Fitting a nanobody to a helical face of hemerythrin

This site posed a problem of mixed chemistry. Its helices offered nonpolar side chains (alanine, valine, leucine and tryptophan) among acids and arginines, so a binder had to cover greasy surface without burying unpartnered charges. The target was a hemerythrin from Pseudomonadota, and the binder was a nanobody. All structures and outcomes here were computed, and none was confirmed by experiment.

Target sequence: MKPSENPAPIWSDSLLLGHAAIDGEHEQLAELIERMRRAAAPEMAQALDAVLQHAASHFAAENELMRATAFPPRDCHISEHEAVLSTLRGVRARLERGEFKVARRVADELAAWFPPHVQHLDSALTHWLCKLQHGAKPVVLRVGRKSEAALAC

Starting nanobody: DVQLQESGGGSVQAGGSLTLSCTASGLISGFDPMGWYRQAPGKERELIATIALFGFIDYKDSVQGRFIITRDNTGDNTKSTVTLQMNRLKPEDTAVYYCNTESARTKEDTWGQGTRVTVSS

Predicted structure:
């Protein structure tokens, strides 16, 4: 049996940010998105609801951290979180009306969106949190191009 | 602040076509949804088309198949243009058409001044 026909998963160790709680939430969300990408029509509503519930909880926790620590680019980061949630809720309503293909498409869009979001926006947040906790001067200049793309929101 | 400017309104015979344009200026998130509403005389303003993140589009049933919304976020994330191509126009499409954006973060709406469309029978 040849294993090469399985699509690559969203999650890889290249997405680890070094913050255990955030990394755990990210790995779980990636897994839920993958399950949604592969869900058959009868299971799609449950799969989308699982993604939405986890994303809403995880984004709320990140938003609170950004607000509580006065993370400078928080407005842009929070806007991206809220737009994703709003889009998922809209697609959920369309799925309720029988539009399975729209739900499949949003799963693919989330899969494409998630790695850059983690690498650019969440990386900047975890760097900020590390700076506040340890007083260190974090070095993010190599990631600056990715952070610039995220700040262009 | 975001400002919206509509253009492209005018008069047309039934069966004709018009293209409306809306340019958003100022600090706008490319993630915020944009849409078109219309208000006929004596009626409430109604949502007719939206375009959201990832390009997801929703239409009011009465315009589906006739109207086409598109969005262009070329180059600069401080500008966005949304168009509404209106085909096979009917007299009941006569209304003032408004462009709208809603901040995903604050839920605040921003409205354009409106552009008038008149469809003669």
């Amino acid at each position: 049996m040849k294993p090469s026909e399985n699509p690559a998963p969203i999650w890889s160790d290249s997405l680890l940010l070094g913050h255990a709680a955030i990394d755990g939430e990210h790995e779980q969300l990636a897994e839920l998105i993958e399950r949604m990408r592969r869900a058959a029509a009868p299971e799609m509503a449950q799969a989308l609801d699982a993604v939405l519930q986890h994303a809403a909880s995880h984004f709320a926790a990140e938003n609170e951290l950004m607000r509580a620590t006065a993370f400078p680019p928080r407005d842009c980061h929070i806007s991206e979180h809220e737009a994703v949630l709003s889009t998922l809720r809209g697609v959920r309503a369309r799925l309720e009306r029988g539009e399975f293909k729209v739900a499949r498409r949003v799963a693919d869009e989330l899969a494409a969106w998630f790695p850059p979001h983690v690498q650019h926006l969440d990386s900047a947040l975890t760097h900020w949190l590390c700076k506040l906790q340890h007083g260190a001067k974090p070095v993010v200049l190599r990631v600056g191009r990715k952070s610039e793309a995220a700040l262009a929101c | 602040d975001v400002q919206l400017q509509e253009s492209g309104g005018g008069s047309v015979q039934a069966g004709g076509s018009l293209t409306l344009s809306c340019t958003a200026s100022g600090l706008i998130s490319g993630f915020d949804p944009m849409g078109w509403y219309r208000q006929a005389p004596g009626k409430e303003r109604e949502l007719i088309a939206t375009i959201a993140l990832f390009g997801f589009i929703d239409y009011k049933d009465s315009v589906q198949g006739r109207f086409i919304i598109t969005r262009d976020n070329t180059g600069d994330n401080t500008k966005s243009t949304v168009t509404l191509q209106m085909n096979r126009l009917k007299p009941e499409d006569t209304a003032v058409y408004y462009c709208n954006t809603e901040s995903a973060r604050t839920k605040e709406d921003t409205w354009g001044q409106g552009t008038r469309v008149t469809v003669s029978s």

Numbering ran sequentially along each chain, not by an antibody scheme. Every swap was in the binder, and each variant was built on and compared with the baseline, the best design so far.

1. In p.Ile28Tyr/p.Phe54Ser/p.Gly55Tyr, the replaced Phe54 of CDR2 had rested on target Glu109 and Trp113, its backbone hydrogen-bonded to target Arg105. Ile28 had grazed target Cys153, and Gly55 target Arg105. The variant was predicted to bind far worse. No reliable pose emerged; losing the ring beside Trp113 or crowding position 55 could have been responsible.

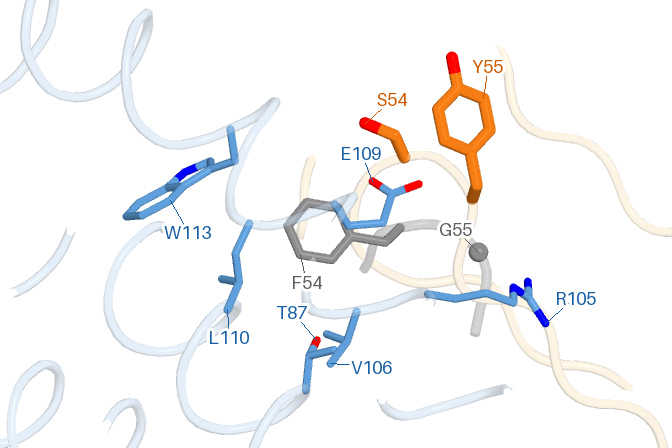
Swaps p.Phe54Ser/p.Gly55Tyr near target Arg105, Glu109 and Trp113, with old side chains gray, new ones orange and target residues blue. Here and below, any dashes link polar atoms that lie close in one sampled model; only those that persist from model to model count as bonds in the text.

2. The pair p.Gly55Asp/p.Ile57Thr changed a glycine that brushed target Arg105 and an isoleucine whose backbone bonded to target Arg94. It enhanced predicted affinity and became the baseline. The contacts at both positions stayed the same and did not explain the gain, although an acid and a hydroxyl plausibly suited the neighboring arginines.

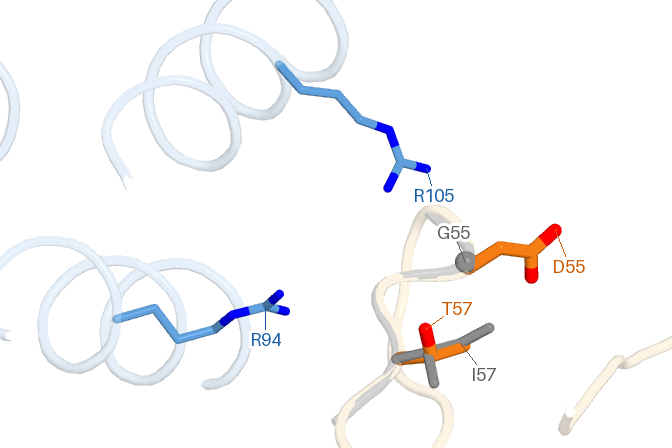
Swaps p.Gly55Asp/p.Ile57Thr with target Arg94 and Arg105.

3. Before p.Ala52Val/p.Leu53Asn/p.Phe56Arg, Ala52 had skimmed target Thr87 and Leu53 had covered target Ala83 and Val84. Phe56 had lain against target Thr87, Val91, Val102, Arg105, Val106 and Glu109. Following these swaps, modelled binding was much weaker, with no dependable pose. Polar groups had replaced two hydrophobic contacts, probably making that surface costly to bury.

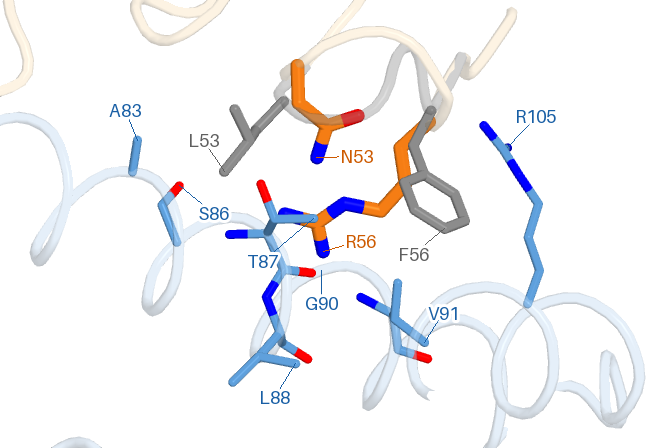
Swaps p.Leu53Asn/p.Phe56Arg laid onto the baseline pose, near target Ala83, Thr87 and Val91.

4. Variant p.Ile28Leu/p.Ser29His/p.Phe56Lys altered Phe56 on its valine-rich patch, along with two CDR1 residues: Ile28, then against target Asp75, and Ser29, lightly touching target Cys76, Ser79 and Cys153. It was expected to bind much more weakly than the baseline. Its placement was uncertain, and a positive charge among valines was again a likely liability.

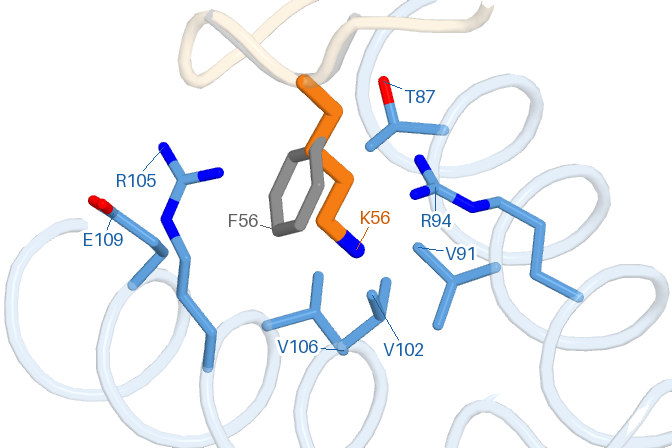
Swap p.Phe56Lys laid onto the baseline pose, among target Val91, Val102 and Val106.

5. With p.Ser29Met/p.Phe31Val/p.Asp55Trp, the binder exchanged the peripheral Ser29, the Phe31 that leaned on target Glu80, and the Asp55 beside target Arg105. The computed interaction was greatly weakened, and no convincing pose remained. Tryptophan may have been too bulky at 55, though the CDR1 swaps could have contributed.

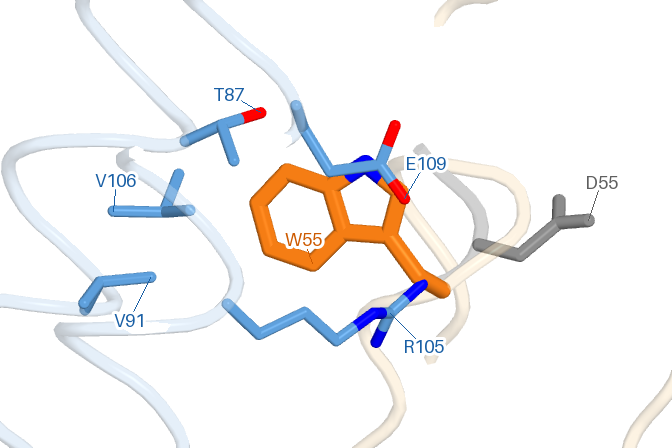
Swap p.Asp55Trp laid onto the baseline pose, near target Arg105, Val106 and Glu109.

6. In p.Phe31Lys/p.Ala52Gly/p.Ala104Thr, the old residues had met target Glu80, Thr87 (faintly), and Glu82 and Ala83, respectively. The variant was predicted to bind worse. The pose shifted, Lys31 only grazed target Ala83, and Thr104 found no steady partner. Binder Leu53 gained a backbone bond to target Thr87, but binder Arg105 lost its salt bridge to target Asp75, perhaps the greater change.

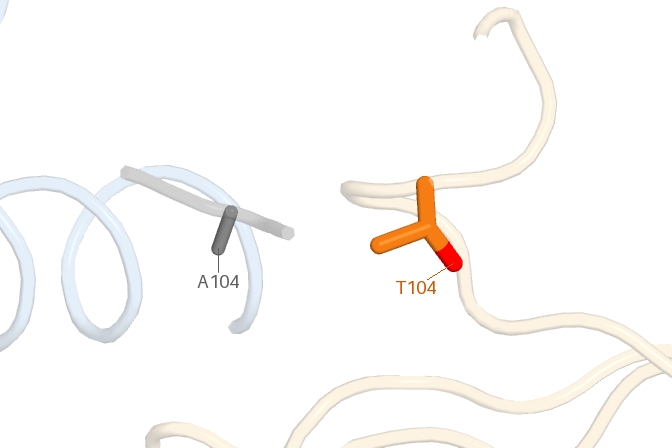
Swap p.Ala104Thr with the old binder laid onto the new pose, and no target residue close enough to draw.

7. The swaps p.Phe56Asn/p.Arg105Ser removed the ring on the target's valines and the CDR3 arginine that paired with target Asp75 and touched target Ile78. They sharply reduced predicted affinity. No trustworthy pose was found, presumably because short polar side chains could replace neither the broad packing nor the salt bridge.

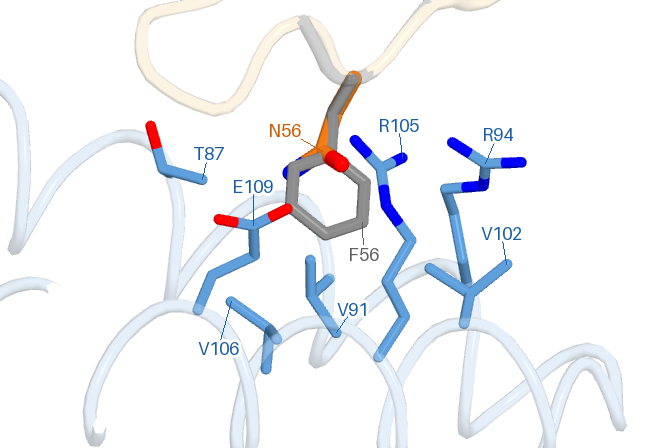
Swap p.Phe56Asn laid onto the baseline pose, near target Thr87, Val91 and Val102.

8. Ahead of p.Phe31Ile/p.Glu102Arg/p.Ala104Thr, Phe31 had touched target Glu80, Glu102 had lacked a steady partner, and Ala104 had touched target Glu82 and Ala83. After the swaps, modelled binding was stronger, and this became the baseline. Ile31 spanned target Ser79, Glu80 and Ala83, Thr104 met target Ser79, and Arg102 stayed unengaged. Binder Phe54 gained target Val84 and Thr87, and Leu53 gained a backbone bond to that threonine, while Phe56 left target Arg105, Val106 and Glu109. A snugger fit along the helix may have helped, but no swap could be credited alone, and Thr104 had also appeared in variant 6.

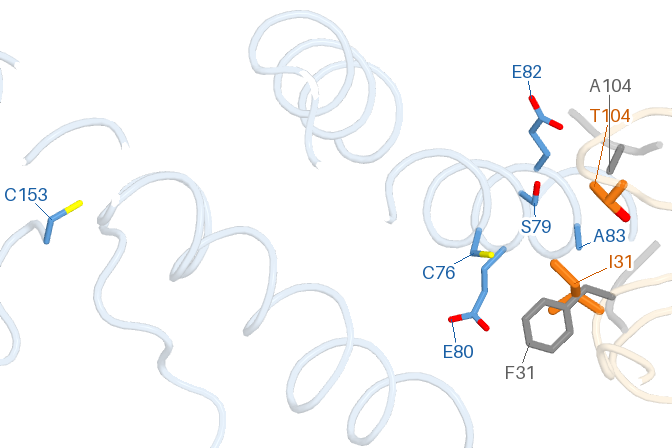
Swaps p.Phe31Ile/p.Ala104Thr with target Ser79, Glu80, Glu82 and Ala83.

9. Variant p.Leu53Phe/p.Phe54Asn changed the leucine on target Ala83 and Val84 and the ring contacting target Val84, Thr87, Glu109, Leu110 and Trp113. It was expected to bind more weakly than the baseline. In a shifted pose, Phe53 took over much of the old ring's surface and Asn54 hydrogen-bonded to target Glu109. However, binder Phe56 left target Gly90 and Val91, and Asp55 lost its backbone bond to target Arg105. Moving the ring one position apparently unsettled the rest of the loop.

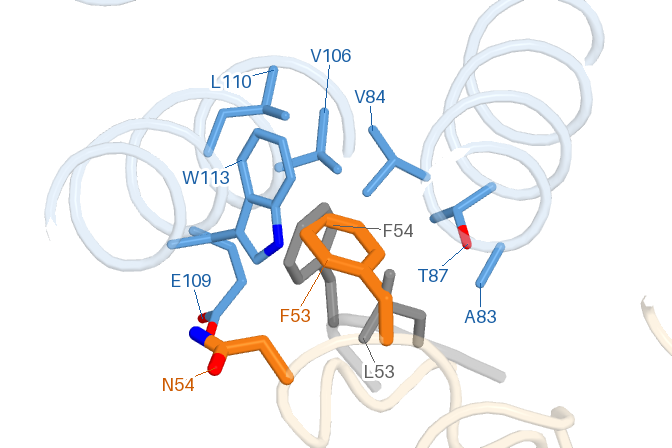
Swaps p.Leu53Phe/p.Phe54Asn with target Val84, Glu109, Leu110 and Trp113.

10. In p.Phe54Tyr/p.Asp55Tyr/p.Thr104Gly, both outgoing CDR2 residues had bonded through their backbones to target Arg105, and Thr104 had rested on target Ser79. The computed interaction was severely weakened, without a credible pose. As in variants 1 and 5, position 55 carried an aromatic side chain, which suggested limited room there.

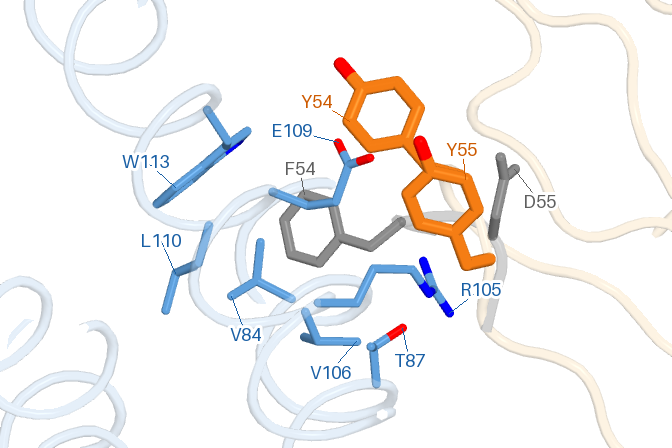
Swaps p.Phe54Tyr/p.Asp55Tyr laid onto the baseline pose, near target Arg105, Glu109 and Trp113.

11. The set p.Leu53His/p.Asp55Thr/p.Arg105Thr replaced Leu53 on target Ala83 and Val84, Asp55 at target Arg105, and the binder's own Arg105, which touched target Asp75 and bonded through its backbone to target Ser79. The variant was predicted to bind far worse and could not be placed reliably. Histidine probably suited the nonpolar patch poorly, and threonine lacked arginine's reach and charge.

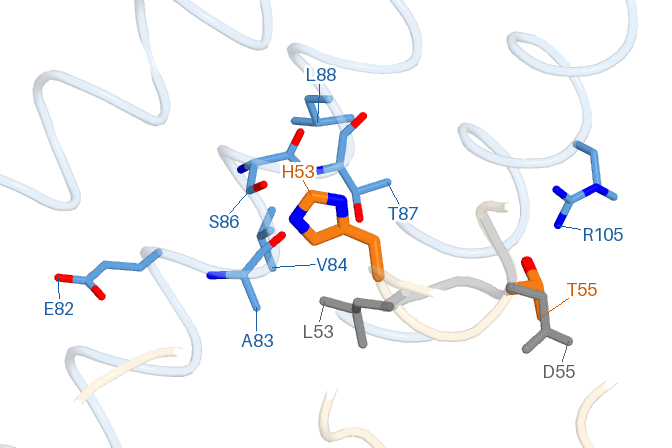
Swaps p.Leu53His/p.Asp55Thr laid onto the baseline pose, near target Ala83, Val84 and Arg105.

12. With p.Ile31Thr/p.Phe54Tyr/p.Arg105Asp, the binder changed its contacts with target Ser79, Glu80 and Ala83, with the Trp113 patch, and with Asp75. Predicted affinity fell steeply. The nanobody moved to another surface, with Thr31 near target His58, Tyr54 bonding to target His19 and Glu62, and Asp105 to target Ser57. Repulsion between the new acid and target Asp75 may have disfavored the original site.

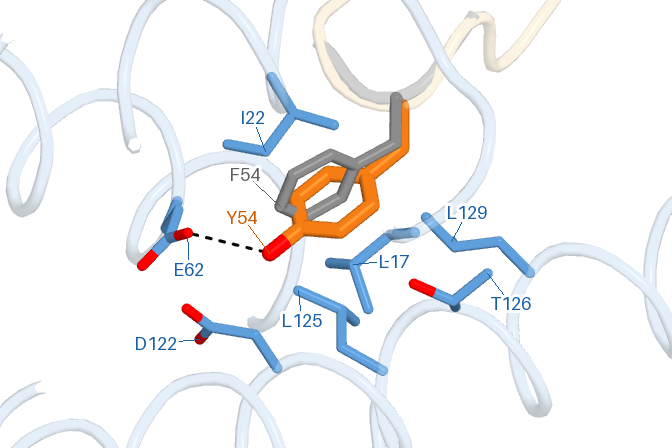
Swap p.Phe54Tyr with the old binder laid onto the new pose, near target Leu17, Ile22, Glu62 and Leu125.

13. Before p.Leu53Thr/p.Phe54Pro, these neighbors had covered target Ala83, Val84, Leu110 and Trp113 and made backbone bonds to target Thr87 and Arg105. Afterward, modelled binding was much weaker, with no clear pose. Both side chains had shrunk, and proline could also have distorted the loop.

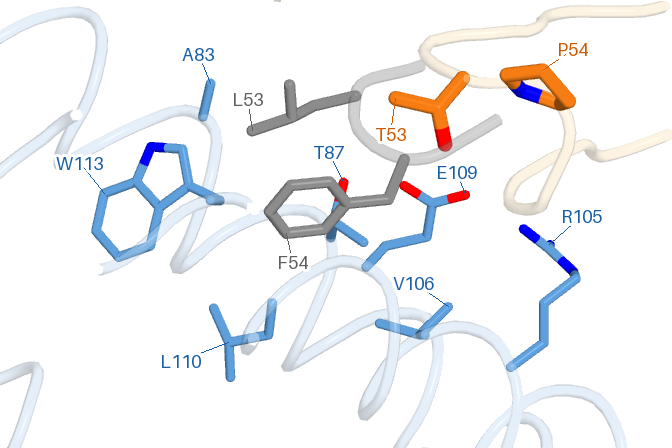
Swaps p.Leu53Thr/p.Phe54Pro laid onto the baseline pose, near target Ala83, Thr87 and Trp113.

14. Variant p.Phe54Tyr/p.Asp55Ser altered the ring on the Trp113 patch and its neighbor, both backbone-bonded to target Arg105. It was expected to bind about as strongly as the baseline, which was retained. The pose shifted: Tyr54 lay on target Ala112 and Trp113, and the Ser55 backbone bonded to target Glu109. Tyrosine was thus tolerable beside a small residue, hinting that the accompanying swaps had mattered in variants 10 and 12.

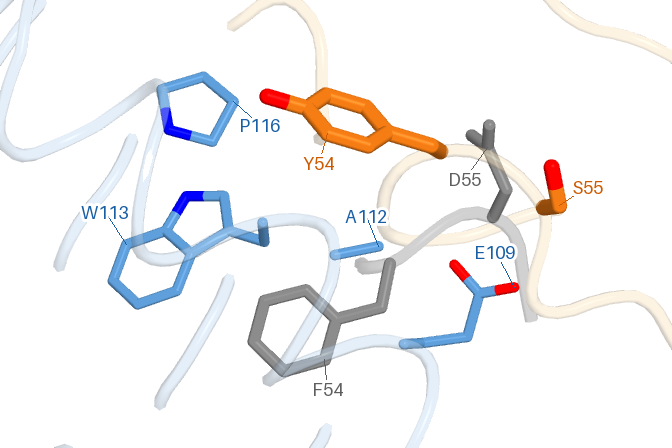
Swaps p.Phe54Tyr/p.Asp55Ser with the old binder laid onto the new pose, near target Glu109, Ala112 and Trp113.

15. The pair p.Asp32Asn/p.Asp109Asn neutralized acids in CDR1 and CDR3, neither of which had a steady target contact. The computed interaction was strengthened, and this became the baseline. Neither asparagine engaged the target, and binder Arg105 lost its backbone bond to target Ser79, so contacts did not explain the gain. Less repulsion from the site's acids was one possibility.

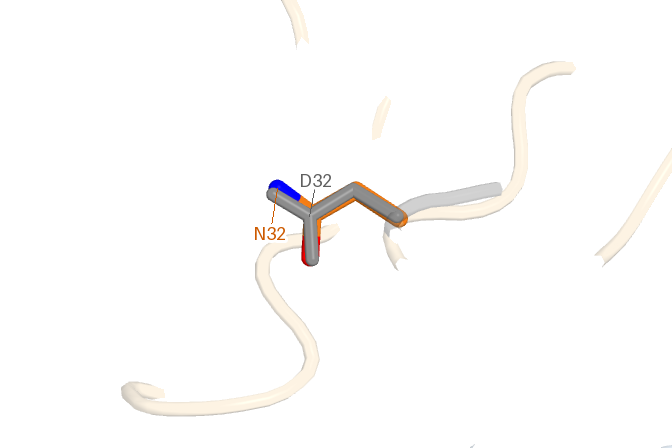
Swap p.Asp32Asn, with no target residue close enough to draw.

16. In p.Ala52Thr/p.Phe56Ile/p.Lys107Arg, Ala52 had grazed target Thr87, Phe56 had covered target Thr87, Gly90, Val91, Arg94 and Val102, and Lys107 had formed a salt bridge with target Glu82. The variant was predicted to bind far worse. Ile56 reached only target Val102 and Arg105, Arg107 had no steady partner, and binder Phe54 slipped off target Val84 and Thr87. Hydrophobicity alone seemed insufficient at 56, though the lost salt bridge could also have mattered.

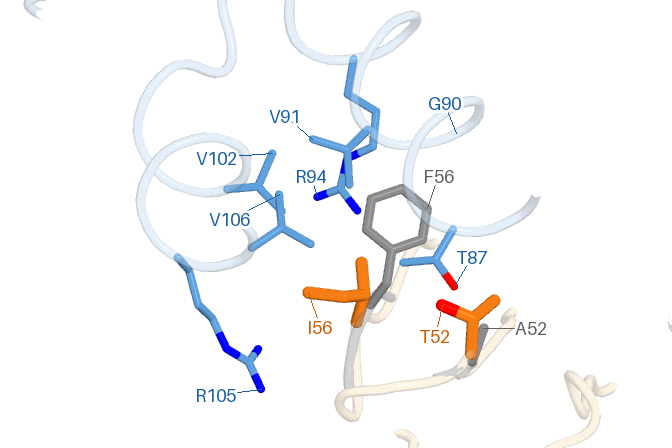
Swaps p.Ala52Thr/p.Phe56Ile with target Thr87, Val91 and Val102.

The best design was variant 15, carrying the swaps of variants 2, 8 and 15. It was predicted to bind far better than the starting nanobody, with a confidently modelled interface.

Final nanobody: DVQLQESGGGSVQAGGSLTLSCTASGLISGINPMGWYRQAPGKERELIATIALFDFTDYKDSVQGRFIITRDNTGDNTKSTVTLQMNRLKPEDTAVYYCNTRSTRTKENTWGQGTRVTVSS

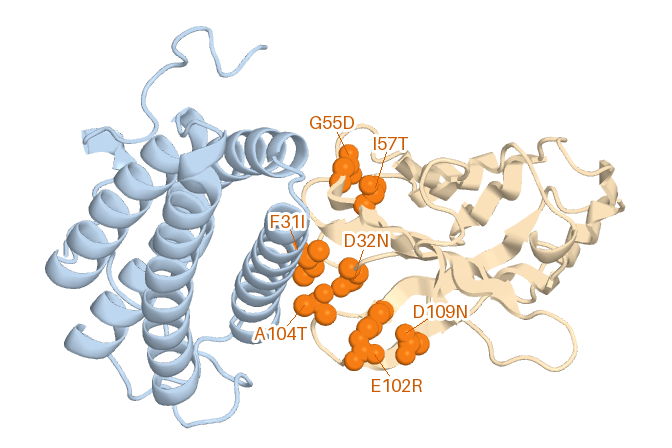
The final complex, with the target pale blue, the binder pale orange and side chains that differ from the start as orange spheres.

The predictions favored a hydrophobic CDR2 core: Leu53 on target Ala83 and Val84, an aromatic ring at 54 beside target Trp113, and Phe56 across target Thr87, Val91 and Val102. Backbone bonds to target Thr87, Arg94 and Arg105 held this loop, with a compact Asp55 within it and Asp58 pairing with target Arg94. At the other end, the best design placed Ile31 and Thr104 against target Ser79, and the basic Arg105 and Lys107 against target Asp75 and Glu82. It also carried fewer acids away from the contacts.

The predictions disfavored polar or smaller side chains at binder positions 53 and 56, nonaromatic ones at 54, bulky rings at 55, and loss of binder Arg105. Because swaps always came in groups, each of these preferences remained an inference.